# Substitutions in an antibody Fv against a PadR family transcriptional regulator

Target sequence: MIDDQLKKGSTHTLILAVLETAPLHGYAIAREIESRSKDALKMNEGSLYPALRSLEREGFIVGTWETQESGPARRVYTLTESGHGELAEKRARWQSFSEAVNGVLGDPFPGGRNNVPQPA

Starting Fv, numbered sequentially along each chain: VH: EVQLVESGGGLVQPGGSLRLSCAASGFTFKYATMNWVRQAPGKGLEWVGEIEKKLLGYTTHYAESVKGRFTISRDDSKNSLYLQMNSLKTEDTAVYYCARLVKYPPRRSGSPLNKAPWGQGTTVTVSS VL: DIVMTQTPLSLSVTPGQPASISCKSSQSLLRSNGRTALNWVLQKPGQSPQRLIYEVSNRDSGVPDRFSGSGSGTDFTLKISRVEAEDVGVYYCMQNLEYATFGQGTKLEIK

Structure prediction before any mutation:
């Protein structure tokens, strides 16, 4: 079970990452997050939709209505140009943060890093 | 620095063809929607068309005045935008600009991703 | 196509005096995200066009604060509080809700 605080802090990044490869409607975004996380991260509508609105207001994603042969039109989201840049920044911040935390917690991987100098 | 440089303009007879190129640098070209805009002598700016990024299937849109005669393409590996102009008319005489007309700027200003460059233009003259 | 209509098409202004340009669109430029797809583009004599203002009122980097944009929906205004010699050129409003269209342009000259 993933702590809600950790999940809350990464919701925007997860949405941006999923949209990097294809435009998706909201349900598909949630499914892709669950699939890539092997069901460790579940997105309910109460957290997903506000995050989508926030990202769209910031200019990082855009939603468009697509009509379908059957069923209601659905809002399909895609990354904007600035959305690609924001994702790159969020990835860099996450990498820096996770490296810092792992430095304090010790070696997170079996086998260690015997040949890699550790920071003082 | 962000830069767009057009080339390929020249003199051509009505009914002829010409291919324009635009070289981009200083921004992530593959993420940008790219546009052609033209300006006839002594006239205002007229949008010609756009091509969307690969993520959106390279979909193109054209002004009615050029539809069926002009084709926009891009090569992301060369950071290049192209305009193939066929069945040229004297009314197509203009300076042709490539431009990034940012649709979805970030809310915060000052981002390099909110640069909206225009090239210097390349002149196309269609005359018999 | 969304039609953009500018008034006036020509302005002659004494240096130091204000200038105002109106732009009207044939339909609303408001996006579903609450932002408005209206831009102002300046073409100085002998130069390429350059974006001056995006999303109604946001000045591009390097644009003096004597330039201000306002408006909503279908009605927009560009104001120059005190015109300077370097401000001469043709001002275009441009919408890019889906794809771009331009107003006819307003030529600004120094009297």
């Amino acid at each position: 079970m993933i702590d809600d605080q950790l999940k809350k802090g990464s919701t925007h990044t997860l949405i941006l990452a999923v949209l990097e490869t294809a435009p998706l409607h909201g349900y598909a975004i949630a499914r892709e997050i669950e699939s890539r996380s092997k069901d460790a991260l579940k997105m309910n509508e109460g957290s997903l939709y506000p995050a989508l609105r926030s990202l769209e207001r910031e200019g990082f994603i855009v939603g468009t209505w697509e009509t379908q042969e059957s069923g209601p039109a659905r809002r399909v989201y895609t990354l904007t140009e600035s959305g690609h840049g924001e994702l790159a920044e969020k990835r860099a911040r996450w990498q820096s943060f996770s490296e810092a935390v792992n430095g304090v917690l010790g070696d997170p991987f079996p086998g260690g890093r015997n040949n890699v100098p550790q920071p003082a | 620095e962000v830069q767009l440089v057009e080339s390929g303009g020249g003199l051509v007879q009505p009914g002829g063809s010409l291919r324009l190129s635009c070289a981009a640098s200083g921004f992530t070209f593959k993420y940008a929607t790219m546009n052609w805009v033209r300006q006839a002598p002594g006239k205002g700016l007229e949008w010609v068309g756009e091509i969307e990024k690969k993520l959106l299937g390279y979909t193109t849109h054209y002004a009615e005045s050029v539809k069926g005669r002009f084709t926009i393409s891009r090569d992301d590996s060369k950071n290049s935008l192209y305009l193939q102009m066929n069945s040229l008319k004297t009314e197509d005489t203009a300076v042709y600009y490539c431009a990034r007309l940012v649709k979805y700027p970030p809310r915060r200003s000052g981002s390099p991703l909110n640069k909206a460059p225009w090239g210097q233009g390349t002149t196309v003259t269609v005359s018999s | 196509d969304i039609v953009m209509t500018q008034t006036p098409l020509s302005l002659s202004v004494t240096p130091g005096q204000p200038a105002s340009i109106s732009c009207k669109s044939s339909q609303s430029l408001l996006r579903s995200n609450g932002r408005t797809a209206l831009n102002w583009v300046l073409q100085k004599p002998g130069q390429s066009p350059q974006r001056l203002i995006y999303e109604v009122s946001n000045r591009d980097s390097g644009v003096p604060d004597r330039f201000s944009g306002s408006g909503s929906g279908t009605d927009f205004t560009l104001k120059i509080s005190r015109v300077e010699a370097e401000d001469v050129g043709v001002y275009y409003c441009m919408q890019n809700l889906e794809y771009a269209t331009f107003g006819q342009g307003t030529k600004l000259e120094i009297k």

All structures and binding changes here are computed predictions, and none has been confirmed by measurement.

## VH tyrosine 31 to alanine, VL arginine 35 to isoleucine

What does this pair do to the strength of the complex? It is predicted to weaken it greatly. In the starting design, VH Tyr31 rests against target His84, and VL Arg35 hydrogen-bonds to the backbone of target Glu58. The substitutions remove an aromatic ring and a hydrogen-bond donor, and the variant has no reliable placement on the target.

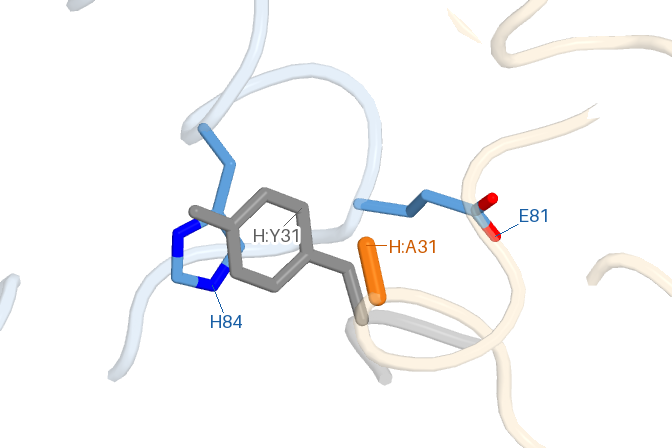
VH tyrosine 31 to alanine, overlaid on the earlier pose, with the old side chain gray, the new one orange, and target Glu81 and His84 blue. Here and below, any dashes link polar atoms that lie close in one sampled model; a bond that most other predictions lack is treated as absent in the text.

## VH tyrosine 31 to phenylalanine, arginine 107 to glutamate, leucine 113 to phenylalanine

Is this variant a better binder than the incumbent? No, the two are predicted to be about level, so the starting design stays. VH Phe31 still meets target His84, suggesting that the tyrosine hydroxyl is dispensable. VH Glu107 removes a like-charge pairing with target Arg57 and keeps the backbone hydrogen bond to Glu58. VH Phe113 reaches target Glu81 as well as Ser82 and Gly85. These apparent gains bring no net benefit.

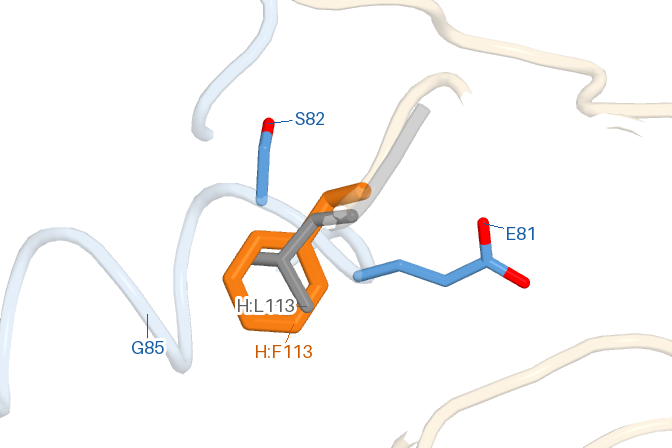
VH leucine 113 to phenylalanine beside target Glu81, Ser82 and Gly85.

## VH tyrosine 31 to lysine and proline 106 to asparagine, VL asparagine 33 to lysine

Does binding go down with these substitutions? Yes, predicted binding drops sharply. In the incumbent, VH Tyr31 and Pro106 lie against target His84 and Ser82, while VL Asn33 hydrogen-bonds to the backbone of target Glu56. The variant yields no dependable bound structure, so its contacts cannot show which substitution is responsible.

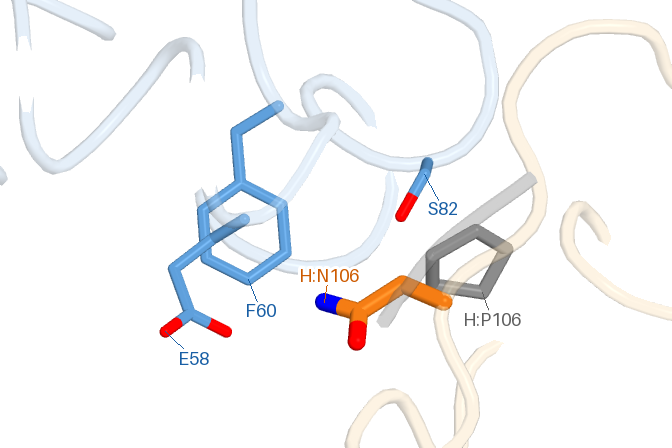
VH proline 106 to asparagine near target Glu58, Phe60 and Ser82.

## VH lysine 53 to tyrosine, VL serine 32 to glutamate

What's the binding outcome of this pair? A predicted improvement, making this the new incumbent. VL Glu32 turns a hydrogen bond with target Arg75 into a salt bridge, which may outweigh its closeness to the target's acidic Glu56. VH Tyr53 keeps the hydrogen bond to the backbone of target Leu79 but loses the one to His84. Elsewhere, VH Leu55 gains contact with target Thr78, and VH Tyr104 with target Gly59.

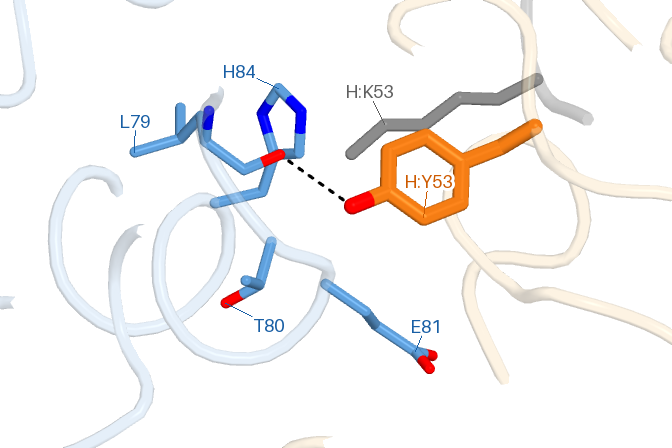
VH lysine 53 to tyrosine beside target Leu79, Thr80, Glu81 and His84.

## VH tyrosine 31 to arginine, arginine 108 to isoleucine

What do these substitutions do to the complex? They weaken it severely in the prediction. The incumbent's VH Tyr31 touches target Glu81 and His84, and VH Arg108 forms a salt bridge with target Glu89. Isoleucine cannot supply that charge, and arginine may replace a flat ring poorly, but there is no trustworthy pose to check either idea.

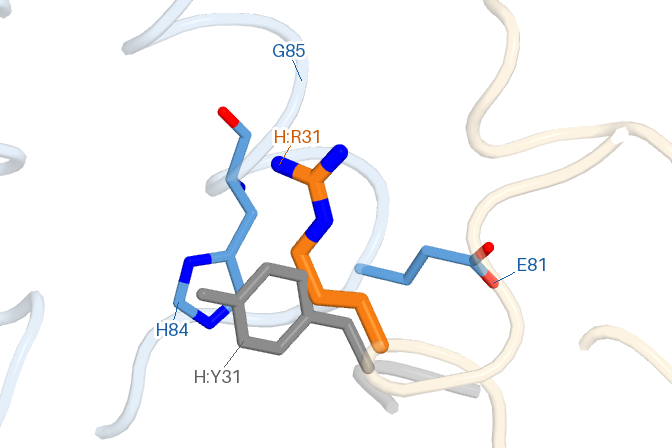
VH tyrosine 31 to arginine, overlaid on the earlier pose, near target Glu81, His84 and Gly85.

## VH tyrosine 53 to leucine, proline 105 to asparagine

Does this version bind better than the incumbent? No, it is predicted to be a much poorer binder. VH Leu53 has no polar group to offer the backbone of target Leu79 and only grazes Glu81 and His84. VH Leu55 also loses target Thr78. VH position 105 makes little contact either way, though removing proline could loosen CDR-H3.

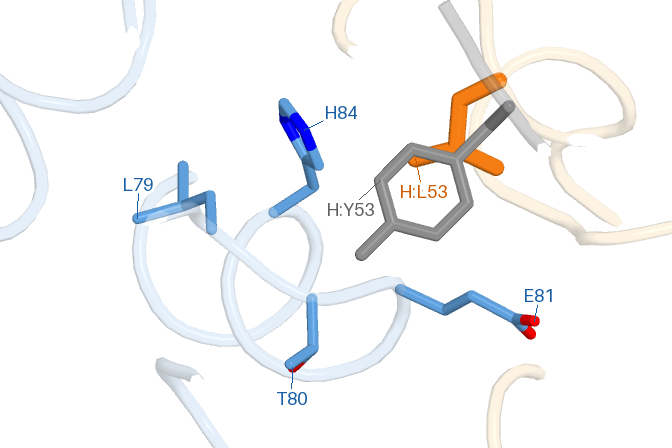
VH tyrosine 53 to leucine near target Leu79, Thr80, Glu81 and His84.

## VH serine 111 to arginine, alanine 116 to aspartate

If we introduce these two, does binding fall? No, predicted binding rises, and both are carried forward. VH Ser111 has no stable partner, whereas the long, positive arginine reaches target Glu89 to form a salt bridge. VH Leu113 meanwhile loses target Gly85. The bridge is the likelier source of the gain, since neither residue at VH position 116 steadily touches the target, but an indirect effect remains possible.

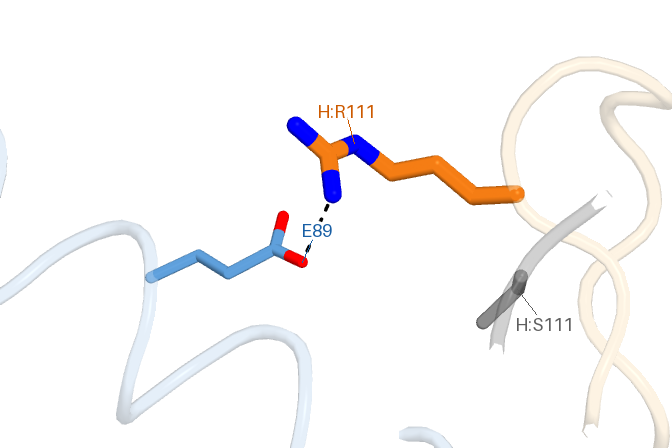
VH serine 111 to arginine beside target Glu89.

## VH alanine 32 to asparagine, tyrosine 53 to asparagine

How does binding come out here? With a large predicted reduction. In the incumbent, VH Ala32 only brushes target Glu81, while VH Tyr53 bonds to the backbone of target Leu79. Asparagine might crowd the first position or fall short at the second, though the variant cannot be placed with confidence.

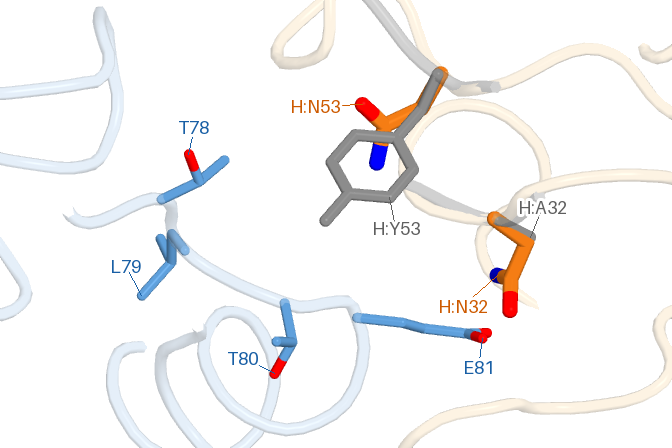
VH alanine 32 and tyrosine 53 to asparagine, overlaid on the earlier pose, near target Thr78 through Glu81.

## VH tyrosine 53 to lysine, VL glutamate 32 to serine

What does restoring these starting residues do to the complex? It is predicted to weaken it greatly. VH Lys53 regains its hydrogen bond to target His84, but VL Ser32 offers target Arg75 a hydrogen bond in place of a salt bridge. VH Leu55 and Tyr104 lose target Thr78 and Gly59 respectively, and VL Asn33 loses its bond to the backbone of target Glu56. The incumbent's pair seems to help seat neighboring loops.

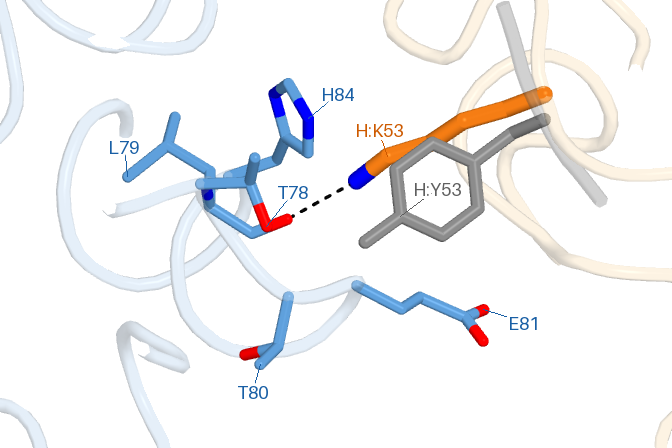
VH tyrosine 53 to lysine near target Thr78, Leu79 and His84.

## VH tyrosine 53 to lysine, arginine 111 to serine

Is this a better binder than the incumbent? No, it is predicted to be poorer. VH Ser111 gives up the salt bridge to target Glu89. VH Lys53 bonds to target Leu79 and His84, and VH Leu113 recovers target Gly85, but VH Tyr31, Leu55 and Tyr104 each lose some packing. Lysine's extra hydrogen bond again appears insufficient compensation.

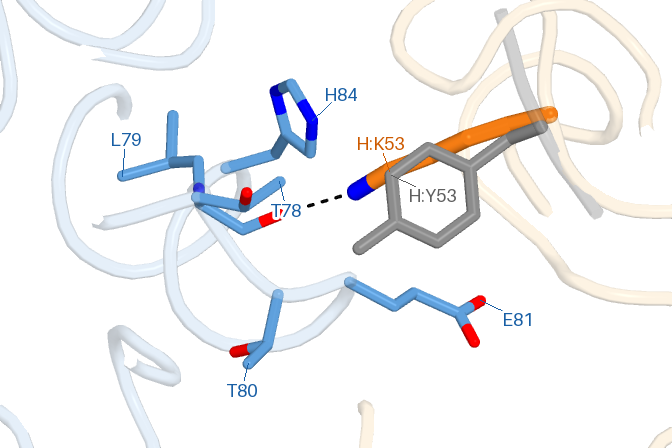
VH tyrosine 53 to lysine beside target Thr78 through Glu81 and His84.

## VH tyrosine 31 to serine, tyrosine 104 to asparagine, arginine 107 to serine

Does binding go down with these smaller side chains? Yes, it is predicted to drop. VH Ser31 keeps target His84 but loses Glu81, VH Asn104 loses target Val62, and VH Leu55 slips off target Thr78. VH Ser107 preserves the contacts with target Glu58, so lost aromatic packing is the more plausible cause.

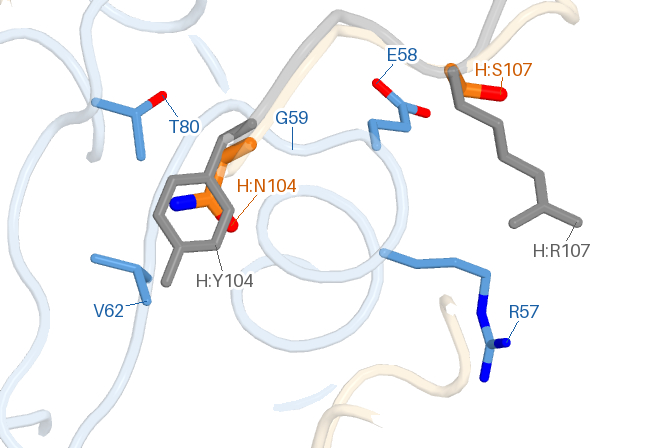
VH tyrosine 104 to asparagine and arginine 107 to serine near target Glu58, Gly59, Val62 and Thr80.

## VH leucine 55 to serine, VL glutamate 32 to serine

What's the binding outcome of these two serines? A predicted reduction. VH Leu55 spans target Glu20, Thr21, Ala22 and Thr78, whereas serine merely skims Pro23 and Thr78. VL Ser32 again trades the salt bridge with target Arg75 for a hydrogen bond. Either loss could contribute.

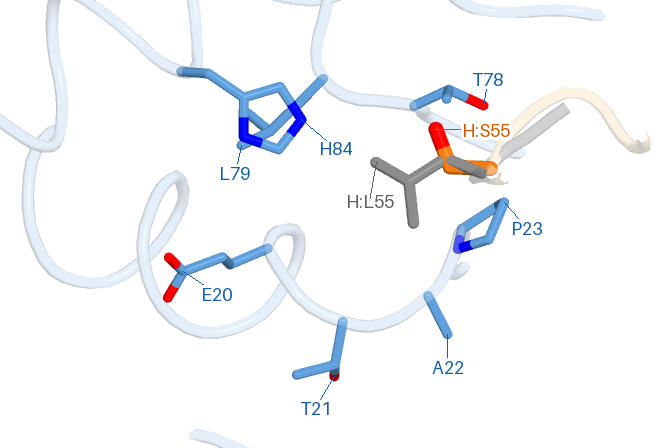
VH leucine 55 to serine near target Glu20 through Pro23 and Thr78.

## VH lysine 30 to glutamate, arginine 100 to histidine, tyrosine 104 to tryptophan

What does this trio do to the strength of the complex? It is predicted to strengthen it, and the variant becomes the incumbent. VH His100 replaces a salt bridge to target Glu81 with a hydrogen bond. VH Trp104 covers target Gly59, Val62 and Thr80, as tyrosine does, and VH Tyr31 gains target Leu79. VH position 30 has no lasting contact before or after. The larger ring may fit more snugly, but the contacts do not clearly explain the gain.

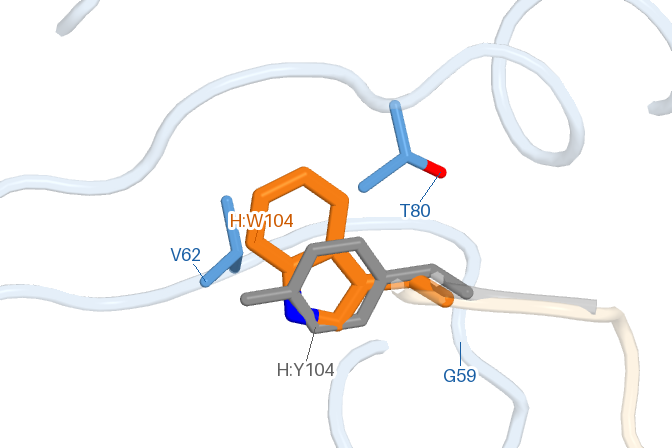
VH tyrosine 104 to tryptophan beside target Gly59, Val62 and Thr80.

## VH tyrosine 31 to isoleucine, arginine 111 to lysine

Does this variant outdo the incumbent? No, it is predicted to bind less well. VH Ile31 retains target Glu81 and His84 but loses Leu79. The incumbent's VH Arg111 bridges both Glu86 and Glu89 on a target helix, whereas lysine scarcely reaches Glu89. Arginine's length and forked tip may therefore matter beyond its charge.

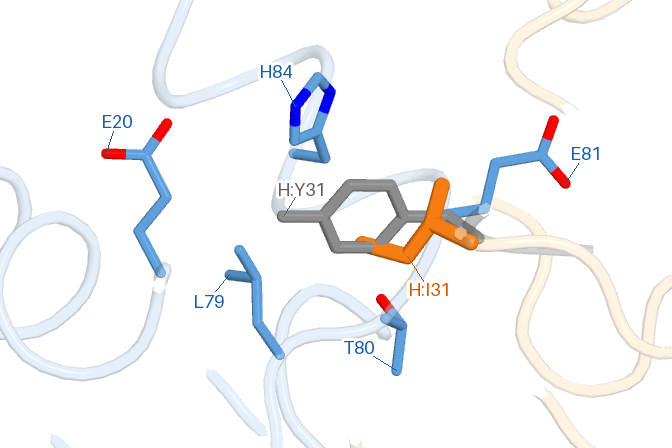
VH tyrosine 31 to isoleucine near target Leu79, Glu81 and His84.

## What the predictions favor

The best design carries VH Glu30, Tyr53, His100, Trp104, Arg111 and Asp116 with VL Glu32. Its interface is modelled with confidence, and it is predicted to bind far better than the start.

Final sequence: VH: EVQLVESGGGLVQPGGSLRLSCAASGFTFEYATMNWVRQAPGKGLEWVGEIEYKLLGYTTHYAESVKGRFTISRDDSKNSLYLQMNSLKTEDTAVYYCAHLVKWPPRRSGRPLNKDPWGQGTTVTVSS VL: DIVMTQTPLSLSVTPGQPASISCKSSQSLLRENGRTALNWVLQKPGQSPQRLIYEVSNRDSGVPDRFSGSGSGTDFTLKISRVEAEDVGVYYCMQNLEYATFGQGTKLEIK

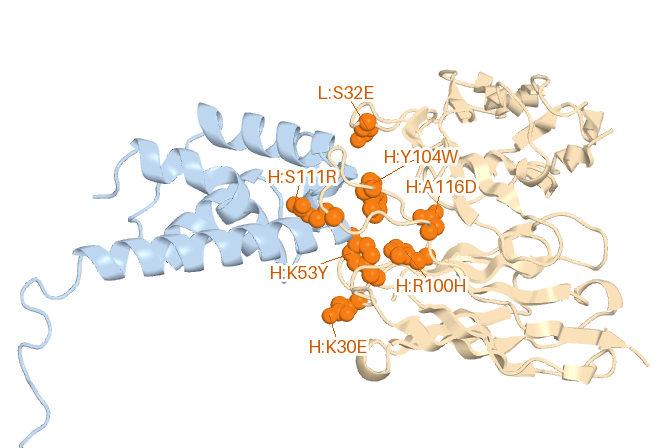
The final complex, with the target pale blue, the binder pale orange and the substituted side chains as orange spheres.

Every variant changes several residues, so preferences at single positions are inferences. The predictions favor bulky packing groups: an aromatic ring at VH 31 against target His84, tryptophan at VH 104 over target Gly59, Val62 and Thr80, and leucine at VH 55 beside target Thr21, Ala22 and Thr78.

They also favor complementary charges, with VL Glu32 facing target Arg75 and VH Arg111 facing target Glu86 and Glu89. Hydrogen bonds complete the interface: VH His100 meets target Glu81, VH Tyr53 the backbone of target Leu79, and VL Asn33 and Arg35 the target backbone from Glu56 to Glu58.

The predictions argue against non-aromatic residues at VH 31, shrinking VH 55 or 104, replacing VH Tyr53 with lysine, leucine or asparagine, and giving up the salt bridges at VL 32 or VH 111.